User: The target is a carboxymuconolactone decarboxylase family protein: MNDAMKIVDETLDAICPFDSKTEELLKFALSIKARSAPCVRKHFKGAKKEGASDEEIAYVFALTMRESAGADDCWTHSVIKDCIEETGGSAGPDCDVETKTDCCGSEPEPATVETDASCCGGSC
The starting design is a 68-residue minibinder: SSFGAYKEAAEELIETIEKFAKEMGLSEATADFALEVAEELIESGSLSLEEIAYFKDLAELMIELKNQ

Folding the sequences together gives this model.
């Protein structure tokens, strides 16, 4: 880890407005989104050490599933913008997740949508 | 086909979440909440096949960590 990352880490620790349990749960959630198994293990254990309940862990699990779907929505946003320009200015269901979901039981173009997208359906 | 693979993966995720809830000792309310979130995202098509597999693996990891 370079010196810049160490400085950032020390700054974040010094100014954290949350208690230690909440900080570890946030880091756990971020590790899940970063797809880092070592960090997930670290912050799961850290959260439990700081007193996180199994129910708080389960909440983070559910929250990260929901926010993964939201990340897909954000990615599909540019596709919807193109559709808006074509259809006269409404982000319509025409580019919606539901179309992608229904059509899809099949994947939309594989190279274009390695991730799912909620705005064009959580799919698109 | 990919829709068959999606349905099978979704069923496996749901089963794994049920196991996760049992192994973690979650209250019925929390277990129901976790399942409802997953089911809604699956039914709306909001999770990709890759995401479904990832969250299944994550639930398995958390069961493993709980048992350590």
How does it sit?

Expert: Its three helices meet a mostly helical site. Binder I17, F55, L58, A59 and M62 surround target F61, while I17, A38, L41 and F55 cover target M65. Around them, binder S27 and T30 hydrogen-bond to target E55, and binder E50, E64 and K66 form salt bridges with target R35, R41 and D54, respectively.

All structures and binding effects here are computational predictions, not measurements. Each trial mutates the incumbent, the best binder so far, and its mutations are kept only if it scores higher.

User: The first trial is F3Y+F20M+E51S. F3 has no steady contact, F20 touches target A58, and E51 lies near target D72.

Expert: It scores above the start and becomes the incumbent. S51 hydrogen-bonds to target R35 and D72, binder S48 also bonds to D72, and M20 meets target F61, while Y3 stays off the interface. Removing repulsion between two acids plausibly helps, though no mutation is isolated.

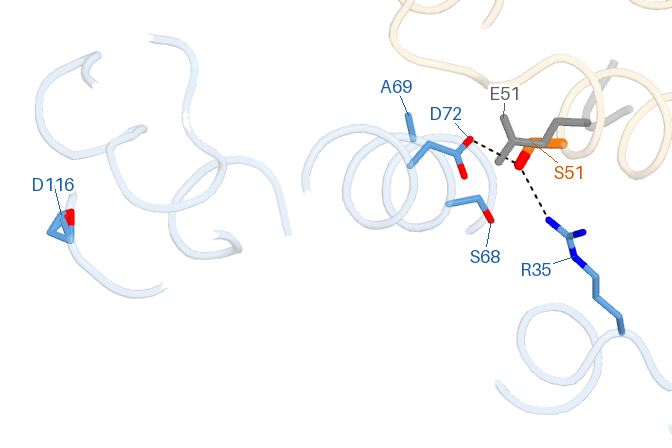
E51S near target R35 and D72; in close-ups, old side chains are gray, new ones orange and target residues blue. The close-ups each come from a single predicted structure, whose polar contacts are dashed; the description keeps to bonds found in a majority of the models.

User: What about V37R+L47K+Y54Q? V37 touches target A62 and M65, and L47 target S68 and A69. Y54 lies against target I32 and R35, hydrogen-bonding to the I32 backbone.

Expert: This is predicted to bind worse. R37 adds target R66, but K47 loses steady contact and Q54 keeps only R35. Giving up the leucine's packing and the tyrosine's hold on I32 may both cost.

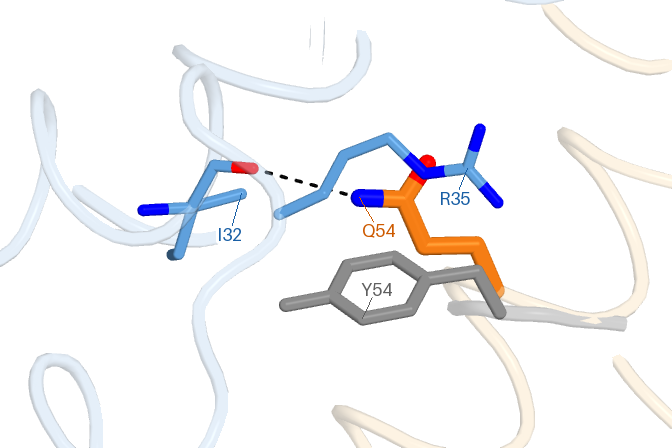
Y54Q by target I32 and R35, with the old binder laid onto the new pose.

User: Next is A38L+F55L+L58I. A38 touches target M65, F55 spans target I32, F61, T64, M65 and S68, and L58 meets I32 and F61.

Expert: It scores far below the incumbent. L55 retains just F61 and M65, L38 still meets M65, and I58 adds target V40. Losing the broad ring is a likely cause, as is crowding at 38.

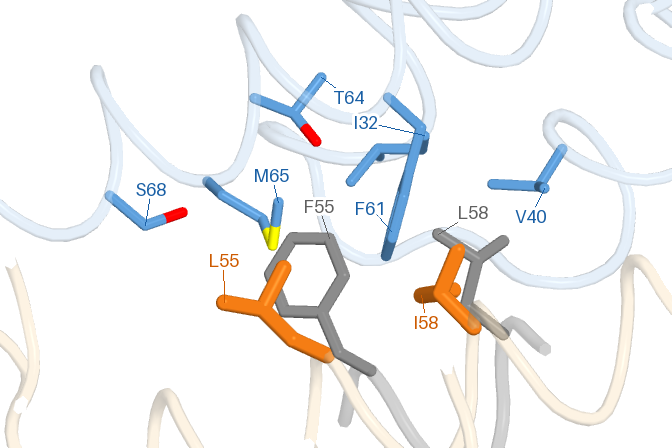
F55L+L58I among target I32, V40, F61, T64, M65 and S68.

User: And D57E+L58I+K66A? D57 has no steady contact, L58 is as before, and K66 pairs with target D54 near the like-charged target K48.

Expert: The score is about level. E57 stays free, I58 again adds V40, and A66 loses both attraction and repulsion, which may cancel. Isoleucine looks tolerable at 58, pointing suspicion in the previous trial toward 38 and 55.

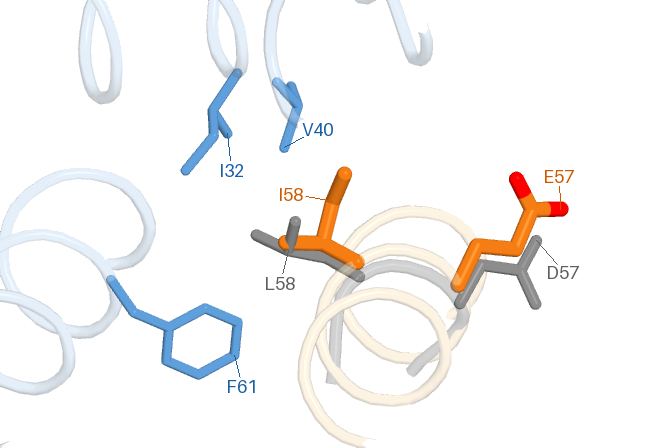
L58I+D57E, with target I32, V40 and F61.

User: In L41I+S46A+E64D, L41 starts against target M65, R66 and A69, S46 grazes target A69, D72 and D73, and E64 pairs with target R41.

Expert: Predicted binding hardly moves. I41 loses A69, A46 settles against A69 and D73, and the shorter D64 drops the salt bridge. That bridge seems dispensable, unless the new packing compensates.

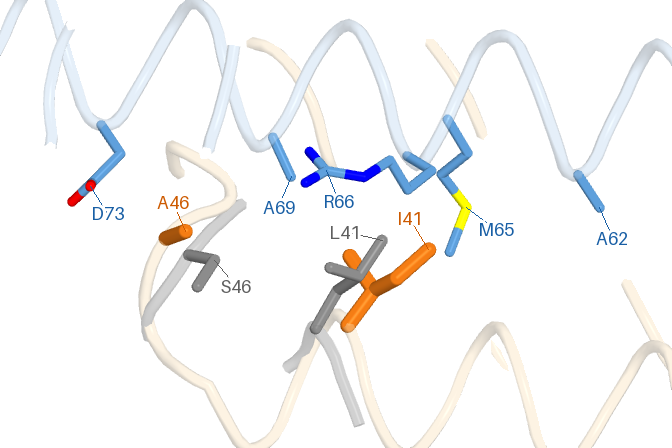
L41I+S46A near target M65, R66, A69 and D73.

User: How does A38S+L41I+F55D fare? All three original residues touch target M65, with F55 also covering I32, F61, T64 and S68.

Expert: It is predicted to bind far more weakly. S38 only brushes M65, I41 loses R66, and D55 keeps M65 alone. A small, charged side chain probably suits this largely nonpolar patch poorly, though A38S may contribute.

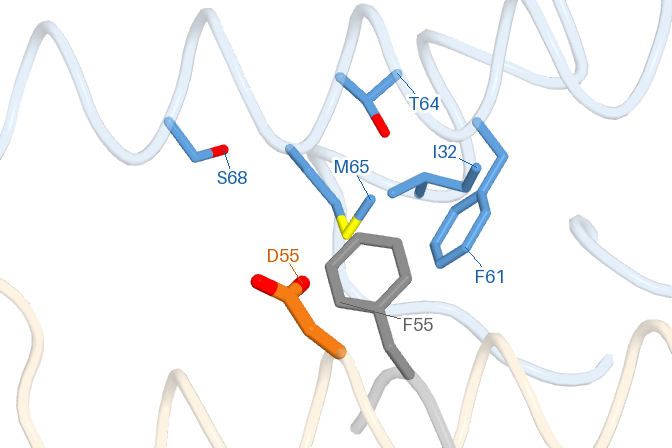
F55D beside target I32, F61, T64, M65 and S68.

User: What happens with A34V+E36S? A34 just brushes target M65, and E36 has no steady contact.

Expert: The pair is predicted to bind more tightly and is carried forward. V34 reaches target A58 and F61, while S36 stays off the target. Binder F33 regains target Y59, and binder M62 trades F61 for target F28. Valine probably fills spare hydrophobic space, although E36S is not tested separately.

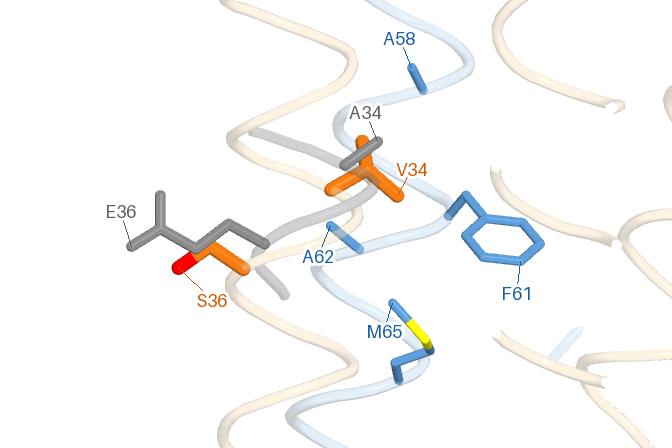
A34V+E36S, with target A58, F61, A62 and M65.

User: Consider F33L+E50D+L58I. F33 rests on target Y59 and A62, E50 pairs with target R35, and L58 touches target I32 and F61.

Expert: It roughly ties the incumbent. L33 loses steady contact, D50 keeps the salt bridge, and I58 adds V40. The ring at 33 appears nonessential, and either acid seems to serve at 50.

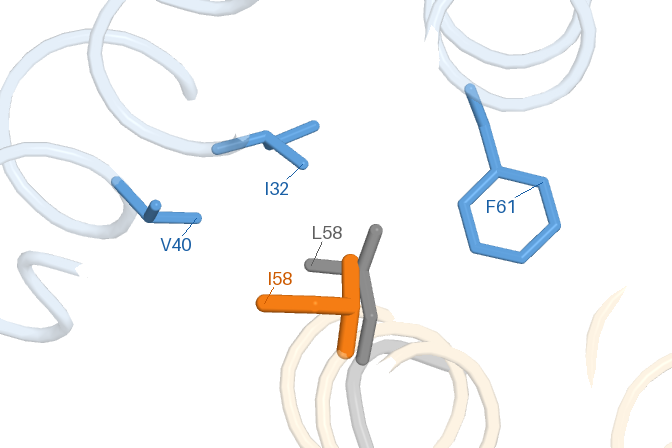
L58I against target I32, V40 and F61.

User: Then I17R+M20F+F33L? I17 touches target F61 and M65, M20 touches F61, and F33 is still on target Y59 and A62.

Expert: Predicted binding is far worse. R17 and L33 make no steady contact, F20 keeps F61, and binder M24 leaves target D54 and I57. Since F33L appeared in a neutral trial and F20 in the start, the main suspect is arginine replacing a hydrophobic contact.

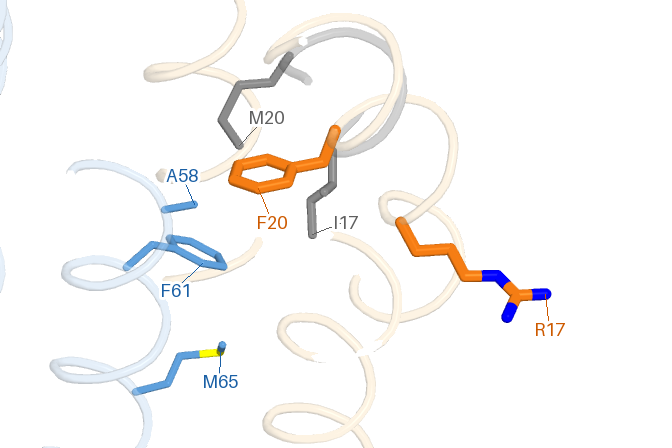
M20F+I17R near target A58, F61 and M65.

User: What of L47P+K66M? L47 lies on target S68 and A69, and K66 sits by target D54 and K48.

Expert: There is little change in score. P47 keeps A69, and M66 exchanges its charge interactions for contact with target F44. Again the D54 salt bridge looks replaceable.

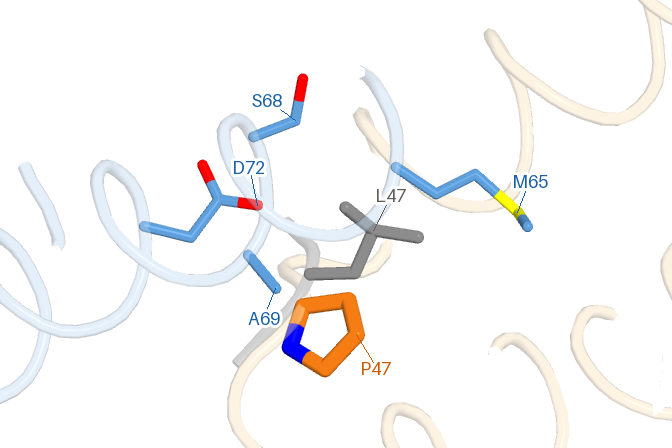
L47P near target S68, A69 and D72.

User: Now M20L+F55W. M20 touches target F61, and F55 covers the patch from target I32 to S68.

Expert: This scores about the same as the incumbent. L20 has no steady contact, while W55 holds I32, F61, T64 and M65 but not S68. A larger ring apparently fits without a net gain.

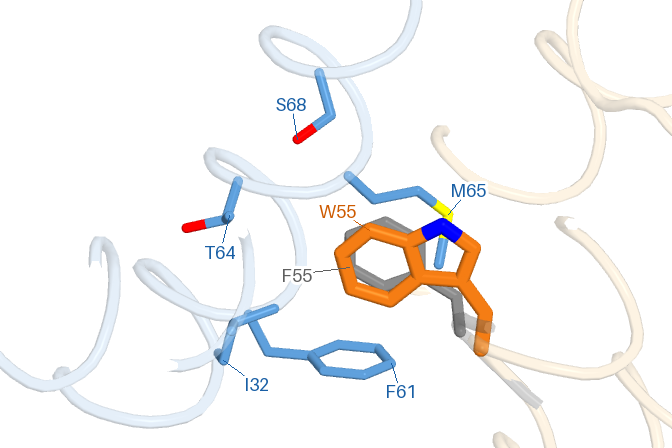
F55W among target I32, F61, T64, M65 and S68.

User: And V34M+L49N? V34 meets target A58 and F61, whereas L49 has no steady contact.

Expert: That scores below the incumbent. M34 keeps A58 but loses F61, and N49 stays off the target. Compact valine may fit better than flexible methionine, though asparagine could also unsettle the binder's third helix.

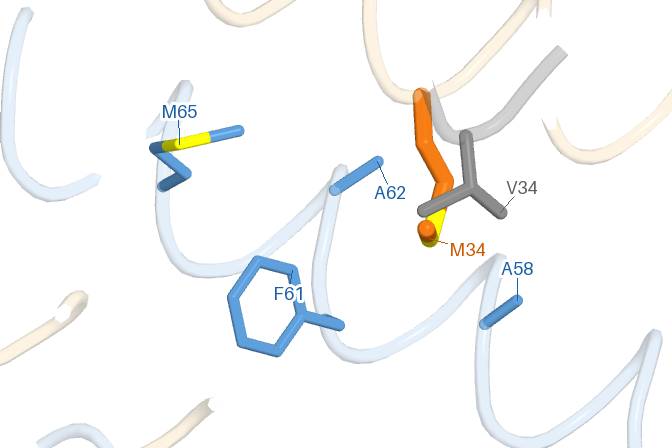
V34M beside target A58, F61, A62 and M65.

User: Take E40R+E50D+F55H. E40 has no steady contact, E50 pairs with target R35, and F55 spans target I32, F61, T64, M65 and S68.

Expert: It is predicted to bind better and becomes the incumbent. H55 gives up I32 and F61, stays against T64 and M65, and hydrogen-bonds to S68. D50 keeps the salt bridge, binder S51 loses its bond to R35, and R40 has no steady partner. A polar ring may suit the patch's hydroxyl-bearing edge, but the credit cannot be separated.

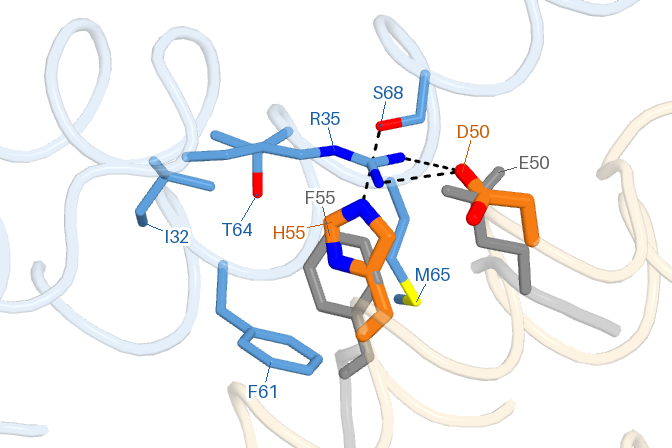
F55H+E50D, with target I32, R35, T64, M65 and S68.

User: What about G45H+L47Y+L61Q? G45 has no steady contact, L47 touches target S68 and A69, and L61 touches target V40 and R41.

Expert: The prediction is weaker binding. H45 stays free, Y47 meets target M65 and A69, and Q61 trades R41 for target A37, bonding to its backbone. Binder H55 switches its hydrogen bond from S68 to T64, and E64 loses its salt bridge. Reduced hydrophobic packing at 61 or losing a flexible loop glycine could be responsible.

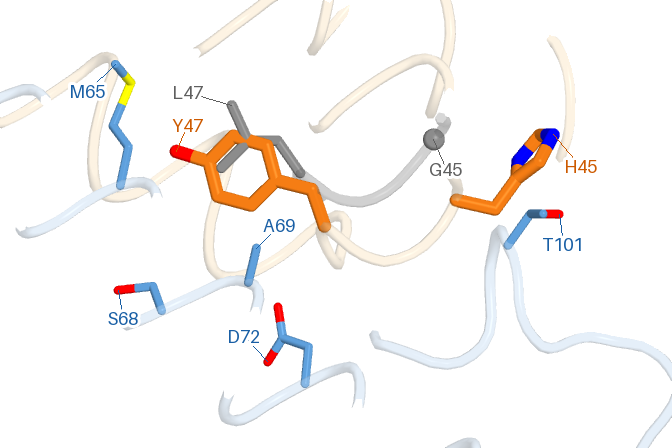
L47Y+G45H near target M65, S68, A69 and D72.

User: How about I17K+A38V+L61R? I17 touches target F61 and M65, A38 touches M65, and L61 lies on target V40 and R41.

Expert: The variant falls far below the incumbent in score. K17 only grazes its partners, V38 keeps M65, and R61 loses steady contact. Binder S27 and T30 also lose hydrogen bonds to target E55. Charges probably fit these hydrophobic positions badly, particularly beside the positive R41.

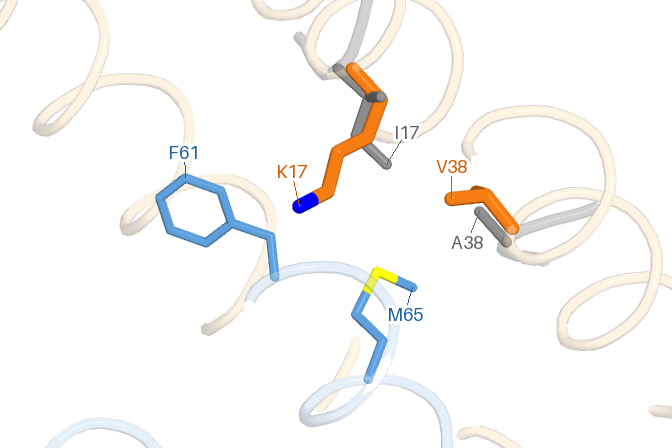
I17K+A38V by target F61 and M65.

User: Next comes M20V+A59F+Q68Y. M20 and A59 both touch target F61, while Q68 skims target R41 and K45.

Expert: It is predicted to bind much worse, and the pose shifts. F59 contacts F61 and target M65, V20 loses contact, and Y68 rests on K45. Binder I17 comes away from both F61 and M65, suggesting that the bulky ring at 59 displaces it.

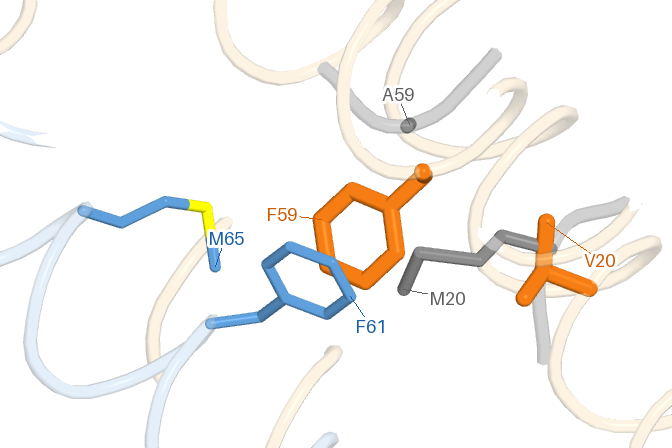
A59F+M20V near target F61 and M65.

User: And G45P+E64P? G45 is in a loop without steady contact, and helical E64 pairs with target R41.

Expert: These score below the incumbent. P45 brushes target D73, P64 loses the salt bridge, and distant binder L26, S27 and T30 lose interactions with target E55. As E64D lost that bridge in a neutral trial, backbone strain from proline seems the likelier cause.

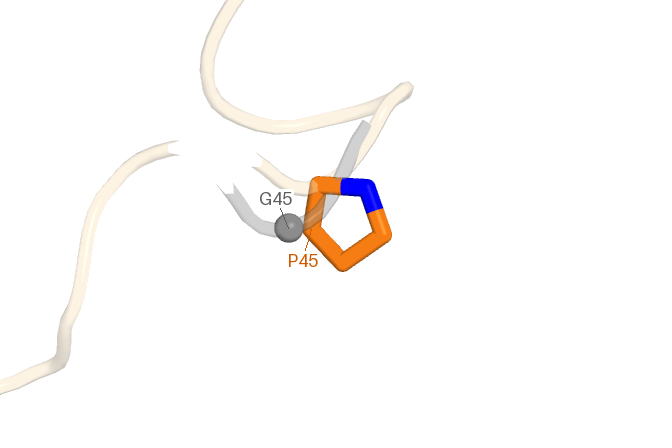
G45P, with no target residue close enough to draw.

User: What does Y6S+L26V+H55K do? Y6 has no steady contact, L26 touches target D54, E55 and A58, and H55 lies on target T64 and M65, bonding to S68.

Expert: It is predicted to bind more weakly. V26 loses A58, and K55 keeps M65 but bonds to T64 instead of S68. Lysine may lack the ring's useful shape. S6 makes no contact, so any effect there would be indirect.

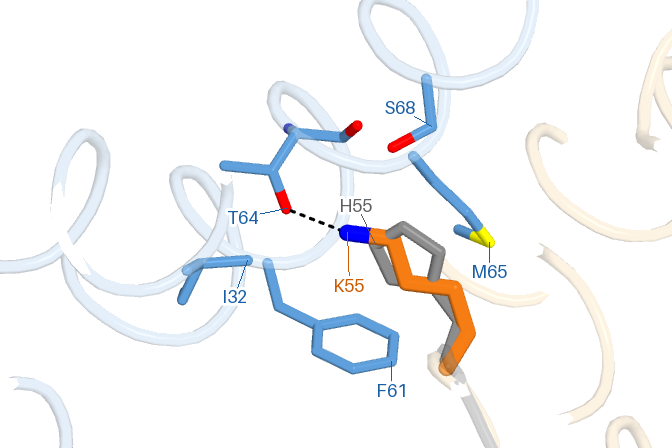
H55K among target I32, F61, T64, M65 and S68.

User: And I17L+A38F+E64Q? I17 touches target F61 and M65, A38 touches M65, and E64 pairs with target R41.

Expert: This scores far below the incumbent. L17 keeps only F61, F38 still meets M65, Q64 merely grazes R41, and binder V34 loses F61. These modest contact changes hardly explain the drop, but phenylalanine may crowd a space sized for alanine.

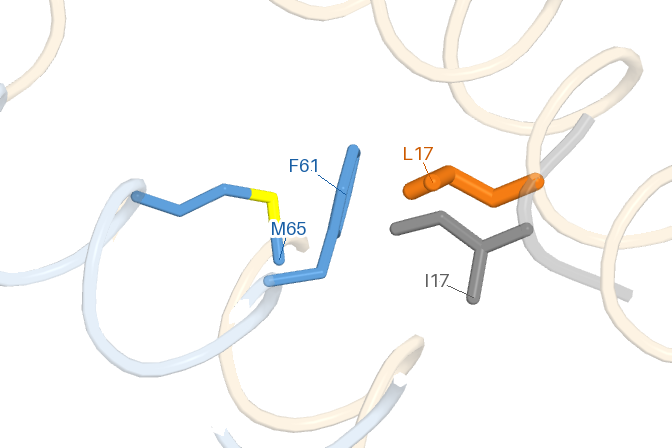
I17L beside target F61 and M65.

User: Which design comes out best?

Expert: The one carrying F3Y+F20M+A34V+E36S+E40R+E50D+E51S+F55H. It scores far above the start, with a confidently predicted interface.
Its sequence is: SSYGAYKEAAEELIETIEKMAKEMGLSEATADFVLSVAERLIESGSLSLDSIAYHKDLAELMIELKNQ

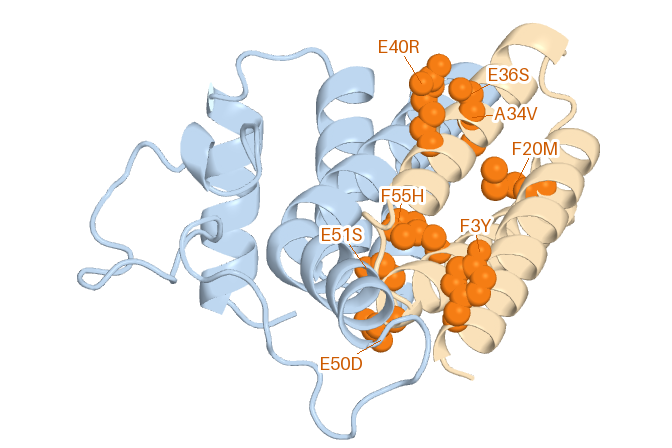
The final complex, with the target pale blue, the binder pale orange and side chains that differ from the start as orange spheres.

User: So what does this target want from a binder?

Expert: The predictions favor close hydrophobic packing around target F61 and M65: isoleucine at binder 17, valine at 34, leucine or isoleucine at 41 and 58, and alanine at 38 and 59. Every trial altering 17, 38 or 59 scores far lower, though always with other mutations present.

Binder 55 does best with a ring, whether phenylalanine, tryptophan or the best design's histidine, which bonds to target S68. The favored designs also keep Y54 on target I32, L61 on target V40 and R41, and S27 and T30 bonded to target E55. They offer serines at 48 and 51 to target D72, and an acid at 50 to target R35. The salt bridges from binder 64 and 66 seem optional.

The predictions argue against an acid facing target D72, charges at binder 17, 55 or 61, bulk at 38 or 59, and proline at 64 in the third helix.